# A nanobody against a RelE/ParE toxin

A methionine at the end of a helix offers a flexible, greasy side chain for a binder to gather around. It belongs to the target, a type II toxin-antitoxin system RelE/ParE family toxin from Roseospira navarrensis. All structures and binding outcomes here come from computer prediction, with nothing measured at the bench.

Target sequence: MRGRGRSRRSPVAESALRWASPALKALKAMPNPVRETVSFALVQARMGLTHLKAKPMKGLGPGVFEVALTHKGDAYRLIYTTRVEGVVFVAHCFVKKSTSGIKTPKHIIDAAEQRLKNF

Starting nanobody: EVQLVESGGGLVQAGGSLRLSCAASGRTYSIYYVGWFRQAPGKERTFVARINWIIGTTYYADSVKGRFTISRDNAKNTVYLQMNSLKPEDTAIYYCAALQVNYSGGYTIYWGQGTQVTVSS

Predicted structure:
């Protein structure tokens, strides 16, 4: 109840979800099971939780995570950060061809870094 | 704790249109879907449409595909159901529902109060 005091939003209730425009466009073009899993992971991130398929992403600084899942042989990735309190920012979403091995290609990492800097 | 307030119901002639609104407040960051259900007199509540709160993808019951459009205004935390080419069979109480992700990994469903839609011949 908020009668006379300052209205306080819980950190979870105040988490905004922000997108690099290309990331949202890319996600909307992905298969439905990928989109559903990623969207659930993002809801959990806004709640202060970490989805089972989300792992810290080394090399991009603290508070950066990669959601990784496979659908019909293709690897799908979404990169987001929680480093700004009250914000979940989605920096990149992409498909990684099955022949690429387990590491994210450098040009993808570079694009995510650019978007994180402009955030 | 999500609160839902519906509006926009009323009486309309067959072939007409109505736009329903559902304003969400409270812990909206944990909503996964918002959707519409309807209940005709003497019948069970049935699914109409839903929208993914995060990415905006939509799903429709077969009976309304091509006639109804669900959408979301992110700035207003409001979901709309645009109902075109209305038929007497669309007469029902329309309920907004929100599917909230809970901390145990399951879901909680919140319901609005319902708004009456009546389509006359």
């Amino acid at each position: 109840m908020r009668g006379r005091g300052r209205s306080r939003r819980s950190p979870v209730a105040e988490s905004a979800l922000r997108w690099a425009s290309p990331a949202l466009k890319a996600l909307k073009a992905m298969p439905n099971p990928v989109r559903e899993t990623v969207s659930f992971a993002l809801v959990q991130a806004r709640m202060g939780l970490t989805h089972l398929k989300a792992k810290p992403m080394k090399g991009l600084g603290p508070g950066v995570f990669e959601v990784a899942l496979t659908h019909k042989g293709d690897a799908y990735r979404l990169i987001y950060t929680t480093r700004v309190e009250g914000v979940v920012f989605v920096a990149h979403c992409f498909v990684k061809k099955s022949t690429s091995g387990i590491k994210t290609p450098k040009h993808i990492i570079d694009a995510a870094e650019q978007r994180l800097k402009n955030f | 704790e999500v609160q839902l307030v519906e509006s926009g119901g009323g009486l309309v002639q067959a072939g007409g249109s109505l736009r329903l609104s559902c304003a969400a407040s409270g812990r909206t960051y944990s909503i996964y879907y918002v959707g519409w259900f309807r209940q005709a007199p003497g019948k069970e509540r049935t699914f109409v449409a839903r929208i993914n709160w995060i990415i905006g993808t939509t799903y429709y019951a077969d009976s309304v595909k091509g006639r109804f459009t669900i959408s979301r205004d992110n700035a207003k935390n409001t979901v709309y159901l645009q109902m075109n080419s209305l038929k007497p069979e669309d007469t029902a109480i329309y309920y907004c529902a929100a599917l909230q992700v809970n901390y145990s990994g399951g879901y909680t469903i919140y319901w609005g109060q319902g708004t009456q839609v009546t389509v006359s011949s």

Numbering runs sequentially along each chain, without an antibody scheme. That methionine is the target's M47, and at the start the binder's Y29 and S30 in CDR1 and V101 and Y103 in CDR3 all lie against it. Further back along the helix, the target's E36 and S39 form hydrogen bonds with CDR1 and CDR2. Every substitution is in the binder and is made on the running best.

## CDR1 and CDR3 around M47

The first variant, V to Y at position 101, is predicted to bind less strongly than the starting design. The CDR3 valine rests on the target's F40, V43 and M47, a hydrophobic patch suited to a compact side chain. With tyrosine no reliable pose emerges, perhaps because the ring needs too much room.

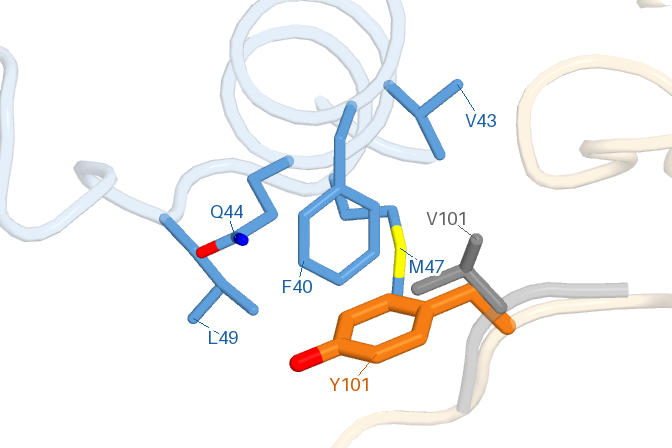
V to Y at position 101 beside target F40, V43 and M47, with the old side chain gray, the new one orange and target residues blue. Each close-up shows one of several predicted models, with close polar atoms joined by dashes; only those that persist from model to model count as bonds in the text.

Y to F at position 29 makes for a better binder in the prediction. The CDR1 tyrosine lay against the target's M47; phenylalanine also reaches E14 and R46, and its backbone hydrogen-bonds to R46. Losing the hydroxyl may let the ring settle against the aliphatic parts of those charged residues. Elsewhere, the binder's R50 gains a salt bridge to target E36, while its Y32 loses a hydrogen bond there. F29 is carried forward.

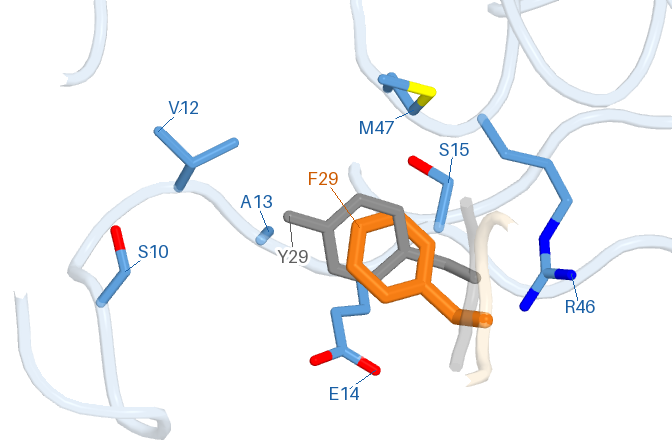
Y to F at position 29, with target E14, R46 and M47.

V to P at position 101 is predicted to leave the binder much poorer than the running best. The valine's packing on target F40, V43 and M47 gives way to an uncertain pose. Proline is also small and nonpolar, but it restricts the backbone, which may not suit the loop in this sequence.

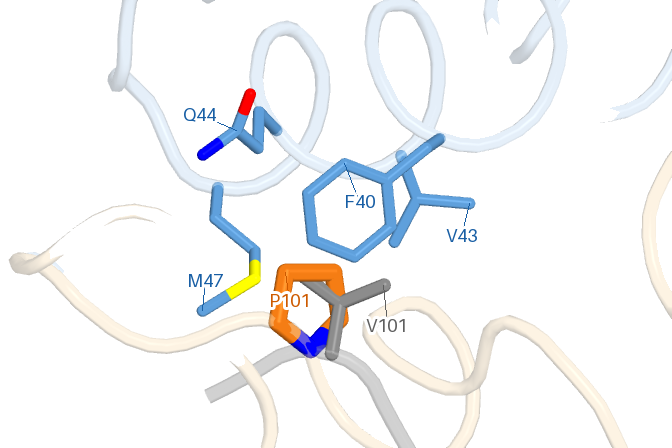
V to P at position 101, with target F40, V43 and M47.

## CDR2 and the edges of the site

With G to Y at position 26, T to Y at 57 and G to T at 105, predicted binding is severely impaired. The binder's T57 lay against target K28 and R35, G105 grazed F40 and Q44, and G26 had no consistent partner. The variant cannot be placed confidently. All the substitutions add bulk and two remove flexible glycines, but their effects cannot be separated.

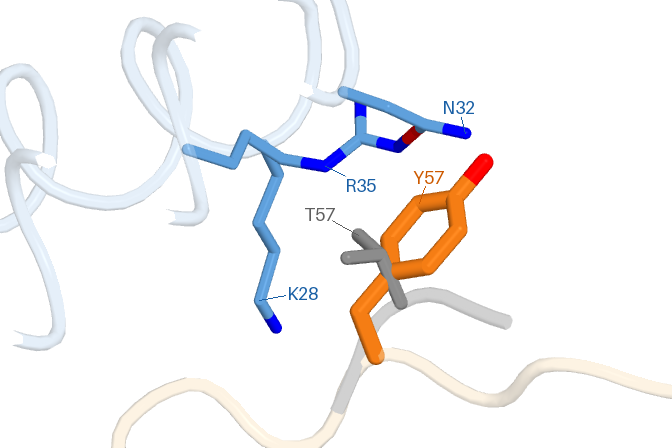
T to Y at position 57, with target K28, N32 and R35.

The variant with R to G at position 27, R to P at 50 and T to I at 57 is expected to bind far less strongly, and has no dependable pose. R27 only brushed the target's M47, but proline at 50 removes the charge that paired with E36 and may distort a strand. Isoleucine also takes away a hydroxyl near the target's polar K28 and R35.

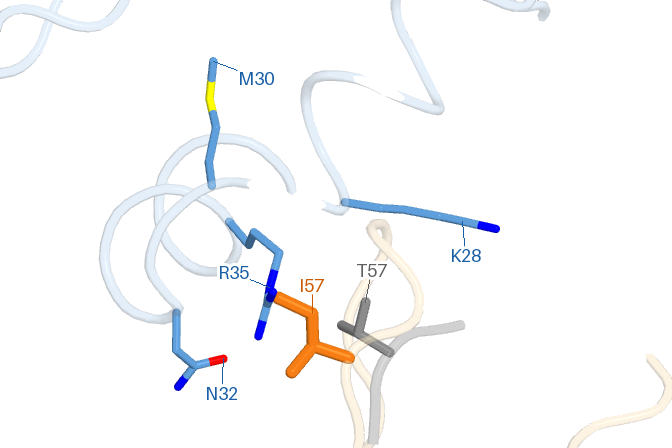
T to I at position 57, laid onto the earlier design's pose, with target K28, N32 and R35.

R to H at position 50, Y to E at 103 and Y to R at 110 make for a much worse binder in the model, again without a clear pose. Histidine is a short, mostly neutral replacement for the arginine paired with target E36. Glutamate puts a charge where a ring lay on the target's nonpolar M47 and L49. Either could be costly, and although Y110 had no regular contact, its loss cannot be excluded as a cause.

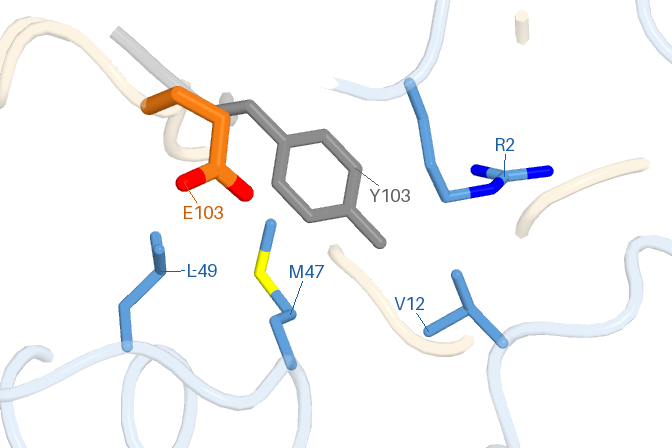
Y to E at position 103, laid onto the earlier design's pose, with target M47 and L49.

## The loops along the helix

F to Y at position 29, G to R at 56 and Y to F at 103 are predicted to leave the binder poorer. The restored tyrosine touches target A13 and M47 but gives up E14 and R46, and the binder's R50 loses its salt bridge. F103 keeps target M47 but not L49, while position 56 has no lasting contact before or after. The result fits the earlier preference for phenylalanine at 29 without isolating it.

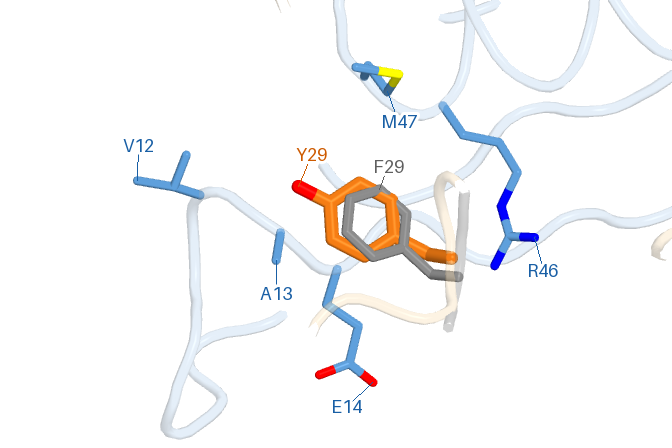
F to Y at position 29, with target A13, E14, R46 and M47.

Under I to L at position 54, G to R at 56 and V to P at 101, predicted binding improves. In CDR2, leucine keeps the target's S39 and trades V43 for L17, a natural nonpolar partner, while R56 still finds no steady partner. P101 sits on target F40 and V43. The binder's T57 now meets target N32 and hydrogen-bonds to E36, while the R50 salt bridge and the F29 backbone bond disappear.

Proline alone was very unfavorable, so its effect evidently depends on its companions, perhaps through a shift in how CDR2 sits. No single substitution can take the credit, and all three are carried forward.

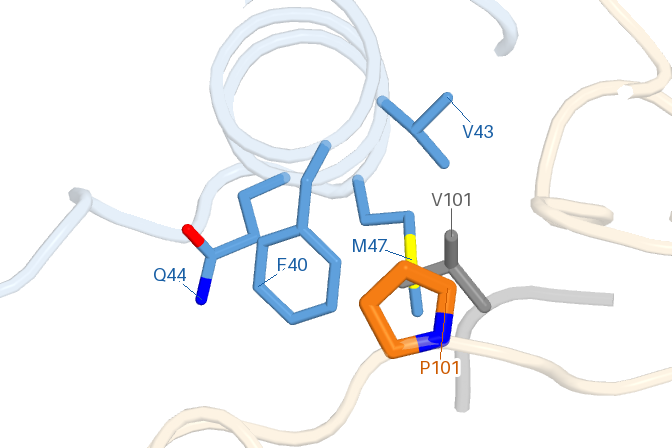
V to P at position 101, with target F40, V43 and M47.

The variant with F to L at position 29, I to N at 31 and Y to N at 103 is predicted to bind far less strongly, with no trustworthy pose. Leucine replaces the ring lying on target E14, R46 and M47. I31 only skimmed the target's V43, and Y103 its Q44, L49 and L52, but asparagines make both positions more polar. The combined loss of nonpolar surface is a plausible cause.

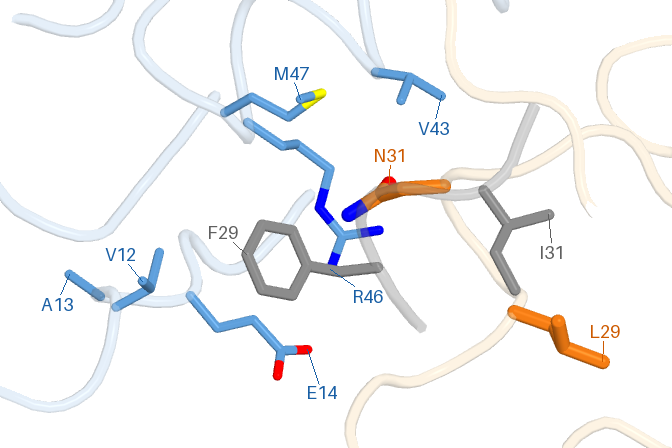
F to L at position 29 and I to N at 31, laid onto the earlier design's pose, with target E14, V43, R46 and M47.

R to F at position 27 makes for a much worse predicted binder, whose placement is uncertain. The arginine only grazed the target's V12, so the contacts do not explain so large a loss.

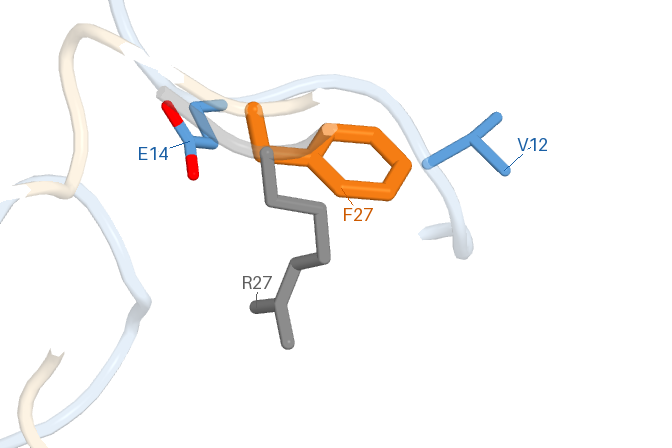
R to F at position 27, with target V12 and E14.

I to G at position 55 is predicted to leave the binder much poorer as well. The CDR2 isoleucine covered target R35 and S39, and without it no convincing pose is found. Glycine both removes that packing and loosens the loop, and either may matter.

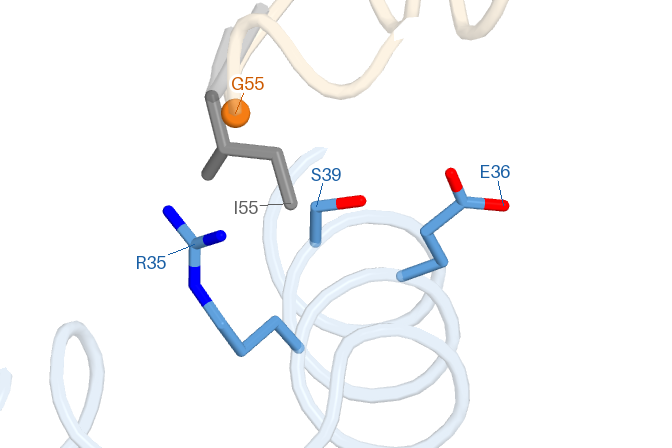
I to G at position 55, laid onto the earlier design's pose, with target R35, E36 and S39.

## The helix end and the neighboring target loop

Under Q to H at position 100, computed binding is badly impaired. Histidine touches the target's M47 as glutamine did, and the binder's P101 and Y103 join it there. However, F29 leaves M47, Y32 stops packing on target E36, and the N102 backbone loses its hydrogen bond to target Q44. The stiffer ring may displace its neighbors; more contact with the methionine is not enough.

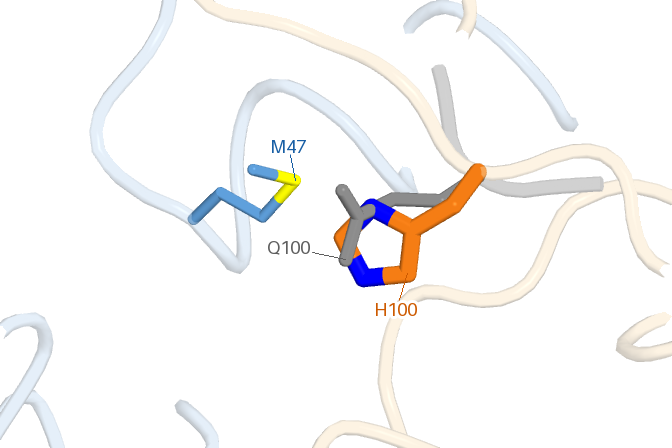
Q to H at position 100, with target M47.

The variant with F to P at position 29, S to T at 30 and G to R at 105 is expected to bind far less strongly. T30 keeps the serine's contact with target M47, adds V43 and hydrogen-bonds to E14. But P29 only brushes E14, where phenylalanine covered E14, R46 and M47. Position 105 trades a glancing touch on target F40 for one on L52. Losing the ring is a likely cost, though it is not tested alone.

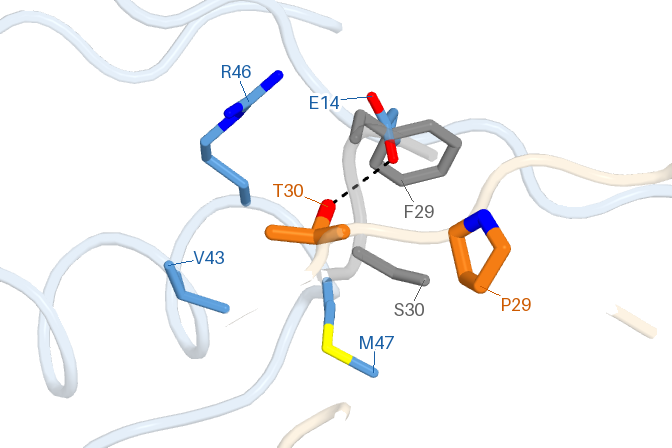
F to P at position 29 and S to T at 30, with the old binder laid onto the new pose, beside target E14, V43, R46 and M47.

## The face around F40 and V43

G to L at position 106 makes for a worse binder in the prediction. The glycine lightly touched the target's F40, and leucine finds no consistent contact. The cost may lie in CDR3's shape, since glycine allows turns that leucine resists.

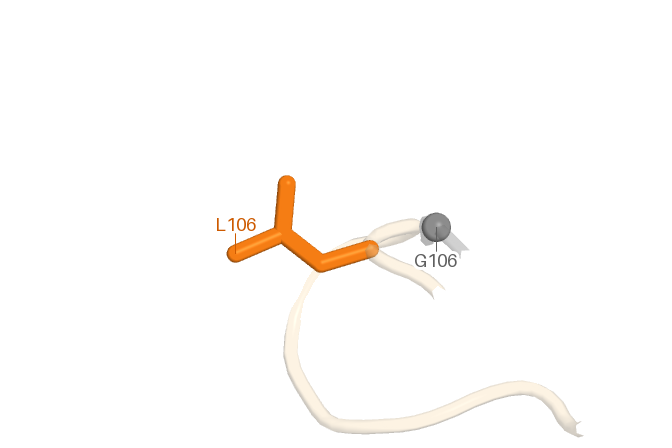
G to L at position 106, with no target residue close enough to be drawn.

Y to F at position 32 is predicted to leave binding about unchanged. The ring stays on target S39 and F40 but loses its packing on E36 and the hydrogen bond to that residue's backbone, while the binder's P101 gains target M47. The hydroxyl therefore seems dispensable here. The running best keeps tyrosine.

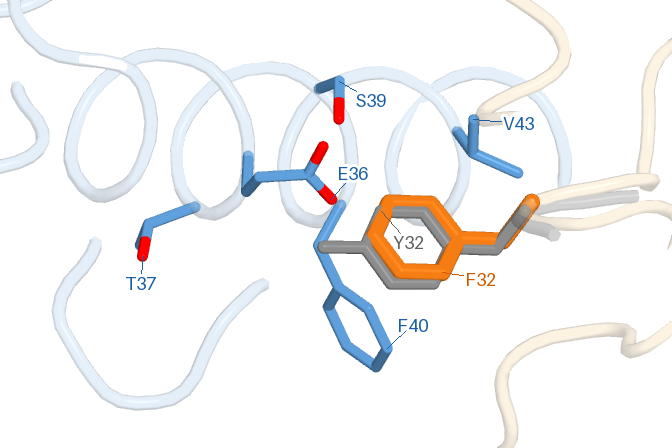
Y to F at position 32, with target E36, S39 and F40.

With F to L at position 29, Y to F at 32 and R to T at 50, predicted binding is greatly impaired and the pose is unresolved. F32 was tolerated alone, and R50 no longer had a stable target contact. Suspicion falls on removing the ring from target E14, R46 and M47, though R50 could still support the binder's own structure.

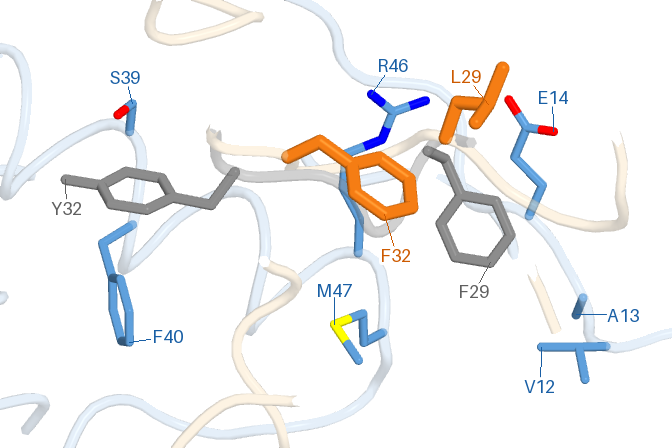
Y to F at position 32 and F to L at 29, laid onto the earlier design's pose, with target E14, S39, F40, R46 and M47.

The variant with S to T at position 30 is predicted to bind more strongly than the running best. Both residues lie against the target's M47, and the binder's F29 now lets go of it. Threonine's extra methyl may fit the methionine better, although the contacts alone do not show why. T30 is carried forward, and its success suggests it was not the main problem when paired with P29 and R105.

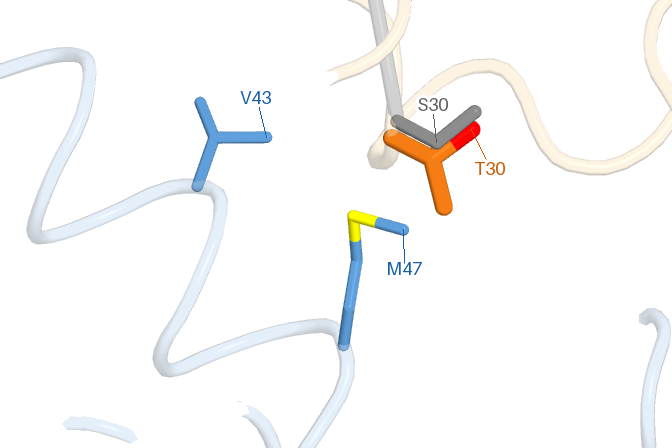
S to T at position 30, with target V43 and M47.

R to F at position 27, P to K at 101 and Y to L at 107 make for a much worse predicted binder, with no reliable pose. R27 had come to rest on the target's P11, and phenylalanine there was already damaging alone. Lysine also brings a charge to the target's F40, V43 and M47, and leucine removes an aromatic partner of F40.

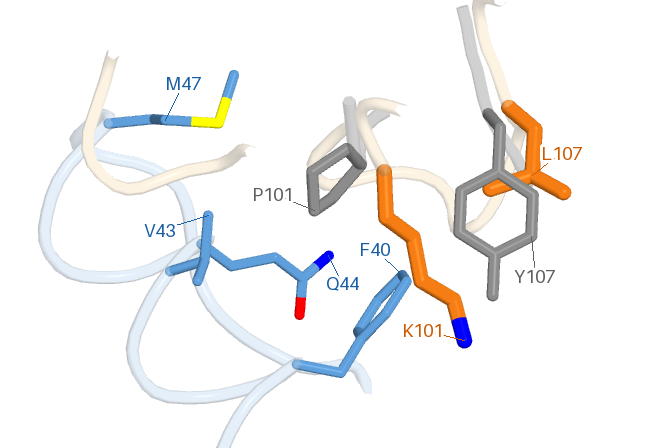
P to K at position 101 and Y to L at 107, laid onto the earlier design's pose, with target F40, V43 and M47.

## What the target asks of a binder

The overall best design carries F29, T30, L54, R56 and P101. It has a confidently modelled interface and is predicted to bind far better than the start.

Final sequence: EVQLVESGGGLVQAGGSLRLSCAASGRTFTIYYVGWFRQAPGKERTFVARINWLIRTTYYADSVKGRFTISRDNAKNTVYLQMNSLKPEDTAIYYCAALQPNYSGGYTIYWGQGTQVTVSS

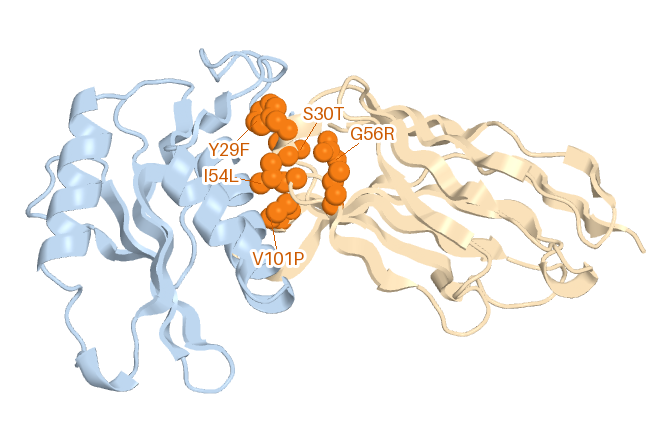
The final complex, with the target pale blue, the binder pale orange and side chains that differ from the start as orange spheres.

The predictions favor close nonpolar cover for the target's F40, V43 and M47. The binder supplies threonine at 30, glutamine at 100, aromatic rings at 32 and 107, and a compact residue at 101, where proline is favored only alongside the CDR2 substitutions. Phenylalanine is preferred at 29, lying against the target's A13 to S15 loop and R46.

At the helix's polar end, the model retains hydrogen bonds from the binder's Y33 and T57 to target E36 and from N52 to S39, flanked by aliphatic side chains at 54 and 55. A salt bridge to E36 appears optional.

The predictions disfavor tyrosine at 101, histidine at 100, glycine at 55, phenylalanine at 27 and leucine at 106. Losing the ring at 29 or putting charge on the hydrophobic patch also looks unwise, although those changes appear only in combinations.